# Mutations at a nanobody interface with a MAGI3-like protein

The target is membrane-associated guanylate kinase, WW and PDZ domain-containing protein 3-like, from Notothenioidei.

Target sequence: MSRTLKKKKHWSGKVVECAVSWGNLGDFGTVVEVLGGAELGQFPYLGQMKLDVLVCHVGKLPYYGDVLLEVNGTPVSGLTNRDTLAVIRHFREPIRLKTVKPA

Starting nanobody, numbered sequentially along its chain: QVQLVESGGGLVQAGGSLRLSCAASGRTDSIKLMGWFRQAQGKEREFVATIAWRSGATYYTNSVKGRFTISRDDATNTVYLQMNSLKPEDTAIYYCAALPNSRYYNLYDSNYYAYWGQGTQVTVSS

This is the structural model for those sequences.
Amino acid sequence: MSRTLKKKKHWSGKVVECAVSWGNLGDFGTVVEVLGGAELGQFPYLGQMKLDVLVCHVGKLPYYGDVLLEVNGTPVSGLTNRDTLAVIRHFREPIRLKTVKPA
Amino acid sequence: QVQLVESGGGLVQAGGSLRLSCAASGRTDSIKLMGWFRQAQGKEREFVATIAWRSGATYYTNSVKGRFTISRDDATNTVYLQMNSLKPEDTAIYYCAALPNSRYYNLYDSNYYAYWGQGTQVTVSS
């Protein structure tokens, strides 16, 4: 049902994708805060971002509070904060982030 | 408004080197990325290299990696493109371009770069 339904324009506009790099200036988590996580009964979501360090290769940079759904196609929405960061560390920049505005 | 002025183009034999310069003036605090595109005769303008204005991180098209180096001199607001091991296929007009602050862009796509220099010809003879 959900996968075969055509998304409304507004639903599609809430999901944001971008490919980002941070110039290898430390861990991703020091440039983009990753907050929440399953250990807190929350989805991982994004906090403060060093926008002067982040570079968008393609797409739209997410905002504070946006829920992190995937990293390079790997789902992270059910992970702890620690495991979300570990998934991110597995990849080299640029990384693809799929996010959605919170409810 | 940002003004960009290139220099350093010319004629060089294959295997040679050139250094392009681009001086930025005006509202340079609004620049996110500054870099180079090139356009060969009869072709579309293509991405070459760009540098993040604040962090200094660099990005290159695959065909120039290892041969070209982009850098920035903060004191003079000037970006350089050191081009080594030049090949005839590097022959083009090279344009300096600047991308202003934004949250939505593609660093490889010339349409997101708002400010452009006049271009400087680089010709690599075989």

All structures and binding outcomes described here come from computational prediction, not from measurement.

## CDR2 at the target strand and CDR3 at the adjoining loop

The first design carries A52D in the binder's CDR2, and predicted binding is greatly reduced. The original alanine only grazes target V55, in the strand that runs from V55 to V58. With aspartate, the complex cannot be modelled reliably. A charge beside a nonpolar valine may be costly in this sequence context, but there are no new contacts to confirm that. The starting sequence remains the working design.

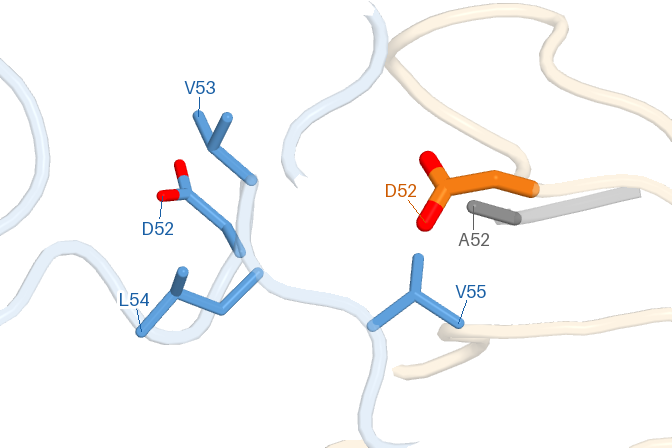
Binder mutation A52D is shown with the old side chain in gray, the new one in orange, and target D52, V53, L54 and V55 in blue. Here and below, any dashes link polar atoms that lie close in one sampled model; the discussion ignores those that don't recur across predictions.

R103V, in CDR3, also makes predicted binding much weaker. The arginine lies against target L51 and Y63, pairs its backbone with that of target L61, and hydrogen bonds to the backbone of target P62. The valine design has no dependable placement on the target. A short, branched side chain probably cannot supply the reach and polar bonding that arginine brings to this loop, and R103 is retained.

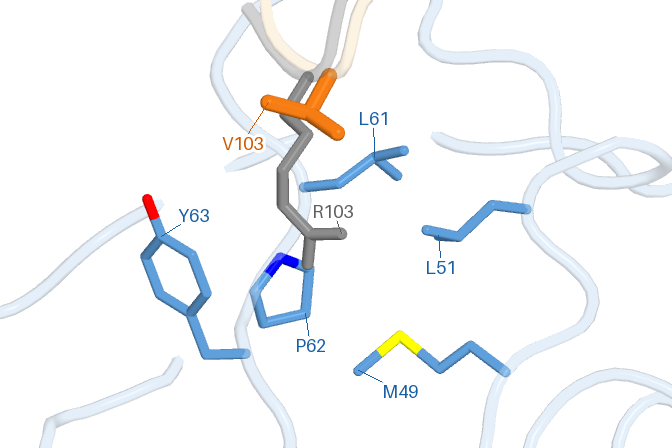
Binder mutation R103V is shown beside target M49, L51, L61, P62 and Y63.

With Y59I in CDR2, computed binding goes up. The tyrosine hydrogen bonds to target S21 and rests on target V55 and H57, whereas isoleucine keeps only the H57 contact. Losing contacts does not by itself explain a gain. One possibility is that this site favors a nonpolar side chain, since a hydroxyl must give up bonds to water to bond across an interface. Y59I enters the working design.

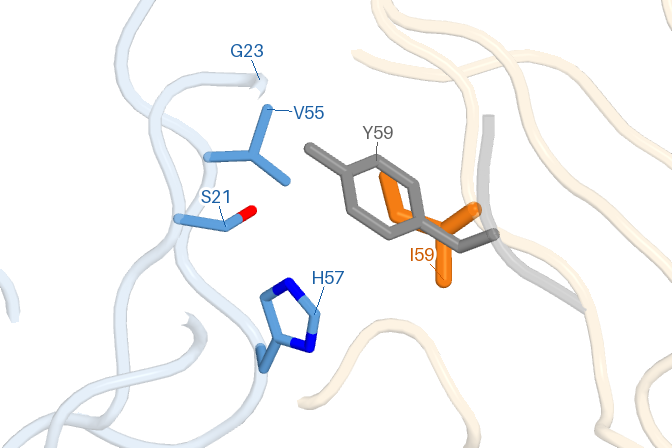
Binder mutation Y59I is shown with target S21, G23, V55 and H57.

The double mutation I59F/Y104E improves predicted binding further. Phenylalanine touches both target V55 and H57, as tyrosine did, but carries no hydroxyl. In CDR3, Y104 lies along target G59 and K60, and the glutamate that replaces it contacts K60 alone. Broader nonpolar packing at binder position 59 could help, as could a negative charge near the lysine, although no salt bridge is modelled. The two effects cannot be separated here, and both mutations are carried forward.

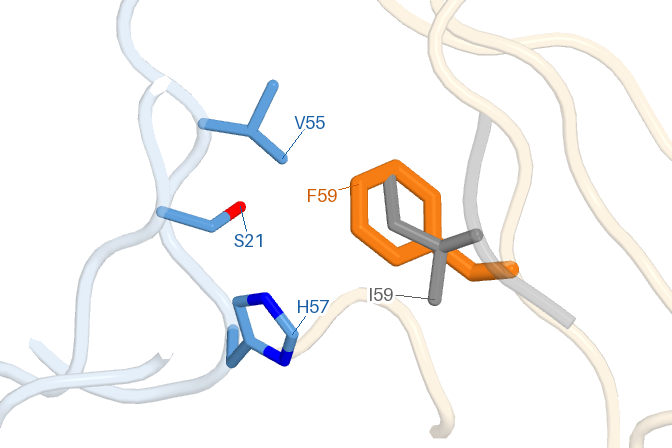
Binder mutation I59F is shown with target S21, V55 and H57.

Predicted affinity is far lower with R103Y. In the working design, the arginine contacts target L51, L61 and Y63, and tyrosine preserves all of this packing. What disappears is the hydrogen bonding to the backbone of target L61 and P62. Together with the valine result, this suggests that covering the nonpolar surface is not enough and that the loop's backbone must also be engaged. The binder keeps R103.

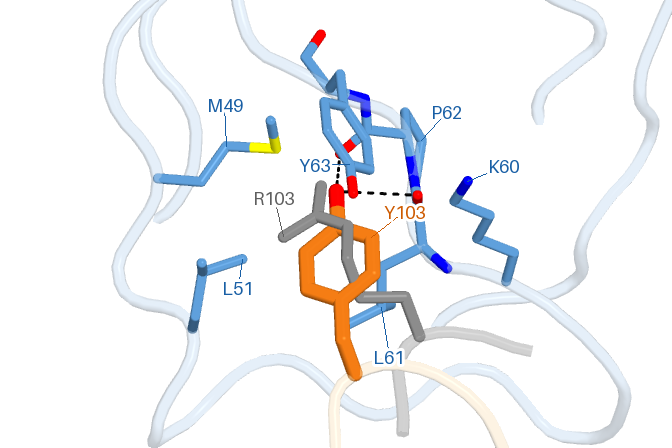
Binder mutation R103Y is shown among target L51, K60, L61, P62 and Y63.

A52D is next applied to the working design that contains F59 and E104, and this time predicted binding is stronger. Where alanine scarcely reaches target V55, the longer aspartate settles against it. The added packing may contribute, but it does not explain why the same mutation is so damaging in the starting sequence. The two backgrounds differ only at binder positions 59 and 104, so the effect depends on one or both of them. A52D joins the working design.

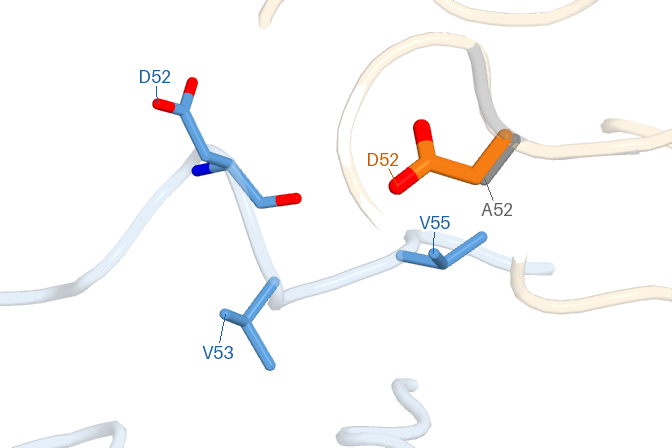
Binder mutation A52D is shown next to target D52, V53 and V55.

## CDR1 and CDR2 around target D52 and V55

L33D/R54W is predicted to be very harmful. Binder L33, in CDR1, makes only glancing contact with target V55, while binder R54, in CDR2, lies against target D52 and forms a salt bridge with it. The mutant yields no trustworthy model of the complex. Tryptophan cannot replace the charge pair, and aspartate puts a charge where a hydrophobic residue was. Either or both could be responsible, and neither is kept.

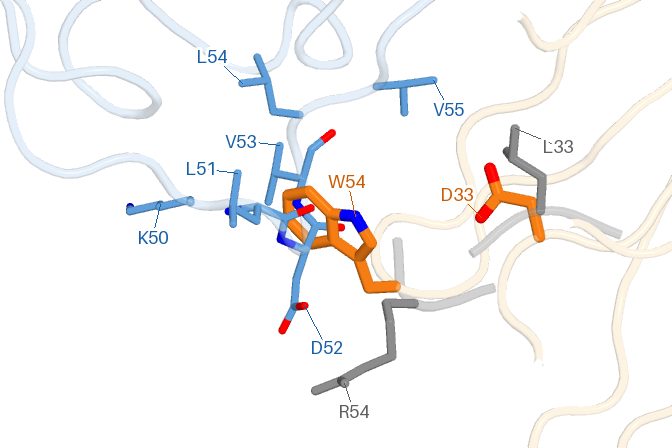
Binder mutations R54W and L33D are laid onto the earlier design's pose, with target K50 through V55 drawn.

## CDR3 at target K60 and away from the contact surface

Computed binding drops sharply with E104D. Both acidic residues contact target K60, and binder R103 even picks up a contact with target L51 that the working design now lacks. The contacts therefore do not account for the loss. Aspartate is shorter by one methylene group and may hold its charge less favorably, but in any case a negative charge alone is not sufficient. E104 stays.

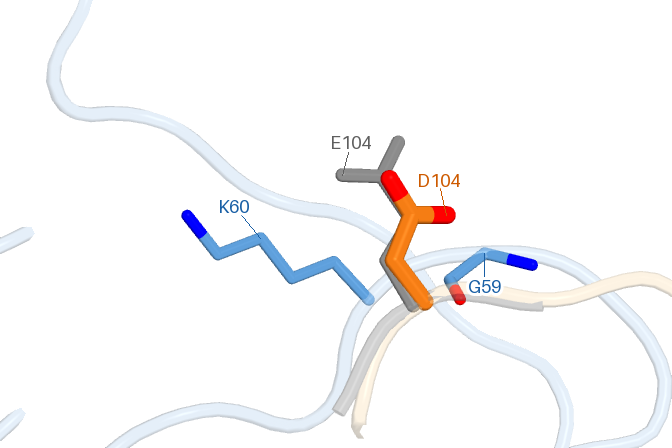
Binder mutation E104D is shown with target G59 and K60.

Y112D, further along CDR3, leaves predicted binding much weaker. The tyrosine has no persistent contact with the target, yet the aspartate design cannot be placed with any certainty. The effect is presumably indirect: aromatic residues in a nanobody's CDR3 often brace the loop against the framework, and Y112 may do so here. The mutation is discarded.

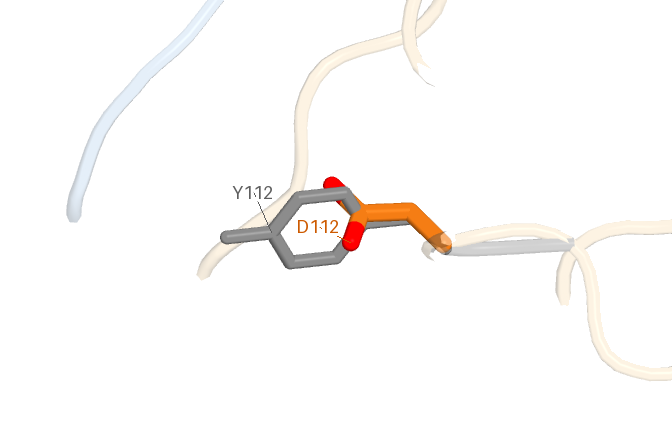
Binder mutation Y112D is laid onto the earlier design's pose, with no target residue close enough to be drawn.

## CDR2 and CDR3 along target residues 52 to 59

F59S greatly reduces predicted binding. The phenylalanine ring spans target V55 and H57, and no reliable binding arrangement emerges once it is replaced. Serine is probably too small and polar to cover this patch, which fits the earlier gain from nonpolar isoleucine. The working design keeps F59.

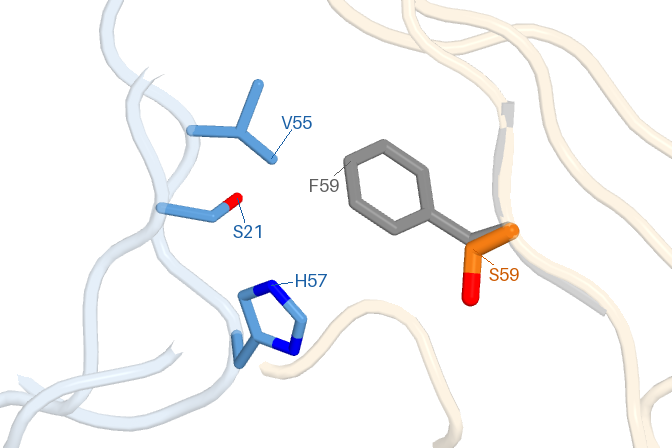
Binder mutation F59S is overlaid on the earlier design's pose near target S21, V55 and H57.

For Y105R, predicted affinity is much lower. This CDR3 tyrosine sits against target C56, hydrogen bonds to its backbone, and makes a backbone-to-backbone hydrogen bond with target G59. The arginine design gives no credible complex. A flexible, charged side chain may be hard to accommodate where the two chains run so closely together. Y105 is retained.

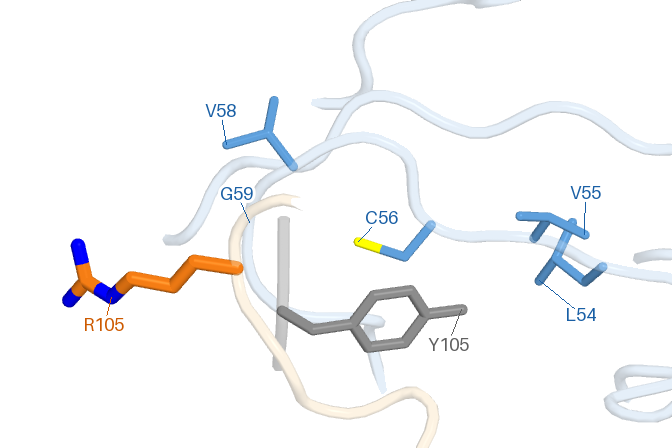
Binder mutation Y105R is overlaid on the earlier design's pose with target L54, V55, C56, V58 and G59.

S55K, in CDR2, leaves predicted binding essentially unchanged. Serine only brushes target D52 and V53, whereas lysine lies against both and forms a salt bridge with the aspartate. Elsewhere, binder K32 gains a hydrogen bond to the backbone of target D52 and binder R103 gains contact with target L51, but binder R54 loses its packing against target D52. The lysine may partly compete with R54 for the same acidic partner, so that the new salt bridge brings little net benefit. The mutation is not adopted.

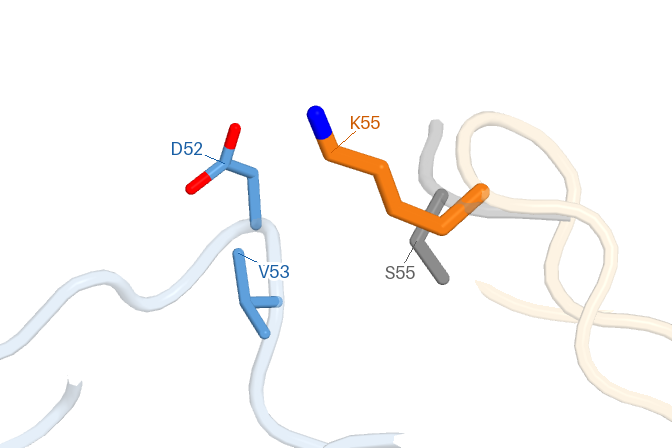
Binder mutation S55K is shown with target D52 and V53.

The binder mutations D52W/N106Y send computed binding steeply down. In the working design, binder D52 contacts target V55 and binder N106 contacts target V58. With large aromatic residues at both sites, the binder's position on the target becomes uncertain. Crowding along the strand is a plausible cause, but it cannot be assigned to either mutation, and both are dropped.

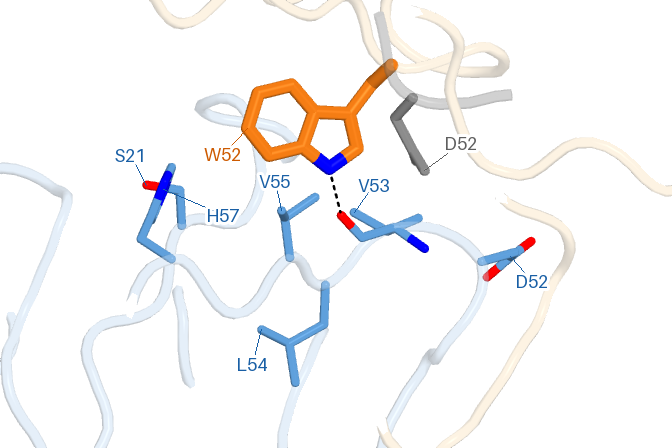
Binder mutation D52W is shown with target S21, D52 through V55, and H57.

D52K alone is also predicted to be highly harmful. The binder's aspartate rests on target V55, while the lysine design has no well-defined bound arrangement. Lysine is longer and reverses the charge on a binding face that already carries K32 and R54, so poor fit, repulsion within the binder, or both may be involved. Binder D52 is kept.

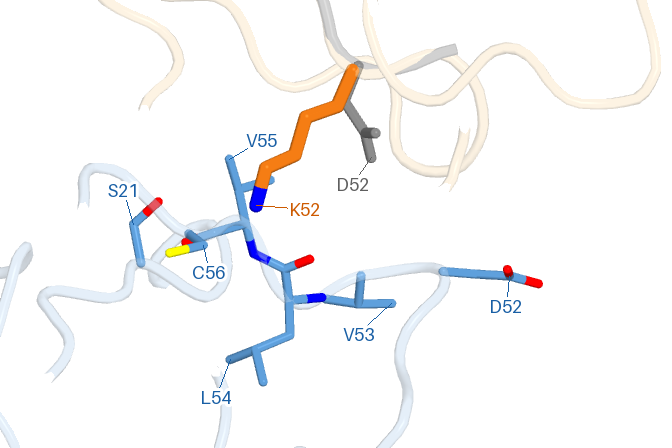
Binder mutation D52K is laid onto the earlier design's pose beside target S21 and D52 through C56.

With F59W, predicted binding is weaker. Tryptophan keeps the contacts with target V55 and H57 and adds a hydrogen bond to H57, so no lost contact explains the decline. As with the original tyrosine, a hydrogen bond from this position does not bring a better outcome. The site appears to prefer a moderately sized, fully nonpolar side chain, and F59 remains.

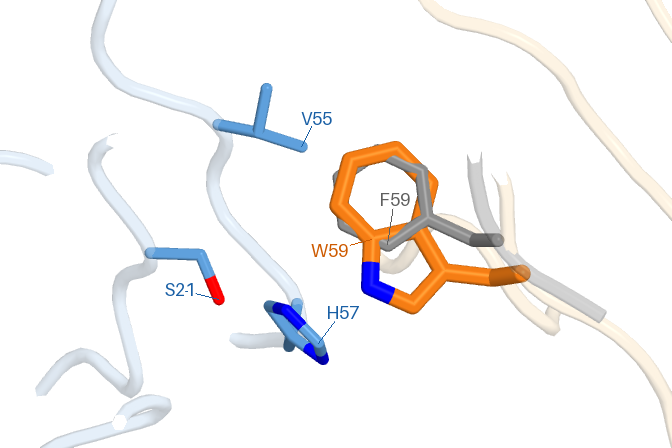
Binder mutation F59W is shown with target S21, V55 and H57.

Y105S lowers predicted affinity, though less severely than Y105R. Serine maintains the contact with target C56 and the hydrogen bonds to the backbone of target C56 and G59, but the binder shifts on the target. Binder K32 trades its hydrogen bonds to the backbone of target L51 and L54 for one to that of target D52. Binder D52 leaves target V55 and hydrogen bonds to target S21, and binder L33 meets target H57. The tyrosine ring thus seems to help set the orientation of the whole binder, even though the local hydrogen bonds can form without it. The mutation is not carried forward.

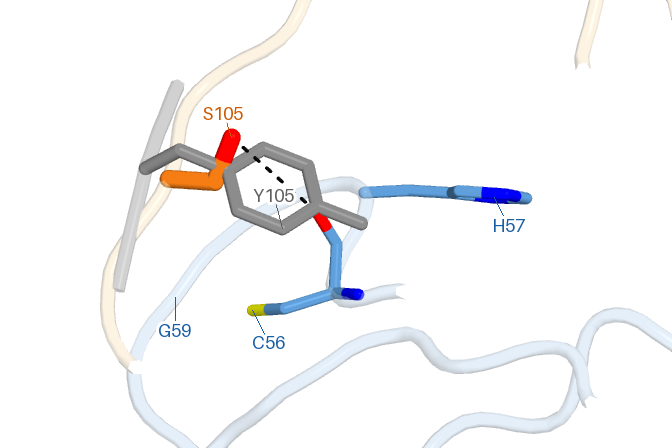
Binder mutation Y105S is shown with target C56, H57 and G59, with the old binder laid onto the new pose.

## The interface as a whole

The best design overall is A52D/Y59F/Y104E. Its predicted binding is much stronger than that of the starting nanobody, and its interface is modelled with confidence.

Final sequence: QVQLVESGGGLVQAGGSLRLSCAASGRTDSIKLMGWFRQAQGKEREFVATIDWRSGATFYTNSVKGRFTISRDDATNTVYLQMNSLKPEDTAIYYCAALPNSREYNLYDSNYYAYWGQGTQVTVSS

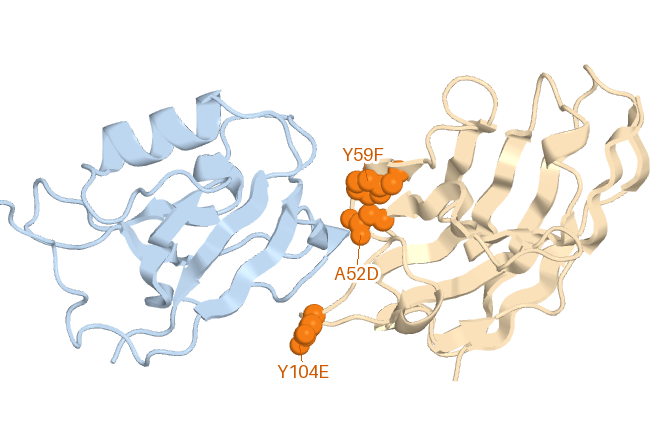
The final complex is shown with the target in pale blue, the binder in pale orange, and the side chains from A52D, Y59F and Y104E as orange spheres.

The predictions favor a binder whose CDR3 follows the target from C56 to Y63 and hydrogen bonds to its backbone. Arginine is preferred at binder position 103, where it combines packing with polar bonding, and tyrosine at 105, where it appears to hold the orientation. At 104, glutamate suits target K60 far better than aspartate does, although its advantage over tyrosine is not isolated. Binder N106 contacts target V58, binder L107 and Y108 engage target H57, and binder K32 bonds to the backbone of target L51 and L54, but none of these is tested individually.

In CDR2, the predictions favor a medium-sized nonpolar residue at 59, such as phenylalanine or isoleucine, facing target H57. The best design also retains R54 as the salt-bridge partner of target D52, and a second positive charge at binder position 55 adds no clear benefit. Aspartate at binder position 52 is favored with F59 and E104 present but strongly disfavored in the starting sequence, so a rejected mutation can merit another test after the interface changes.

The changes to avoid, by these predictions, are serine or tryptophan at binder position 59, lysine at 52, valine or tyrosine at 103, and arginine or serine at 105, along with the pairs L33D/R54W and D52W/N106Y. They also favor keeping binder Y112, despite its lack of steady target contact. Overall, preserving the backbone hydrogen bonds and the nonpolar fit along the target strand appears to matter more for predicted binding than adding further side-chain hydrogen bonds or salt bridges.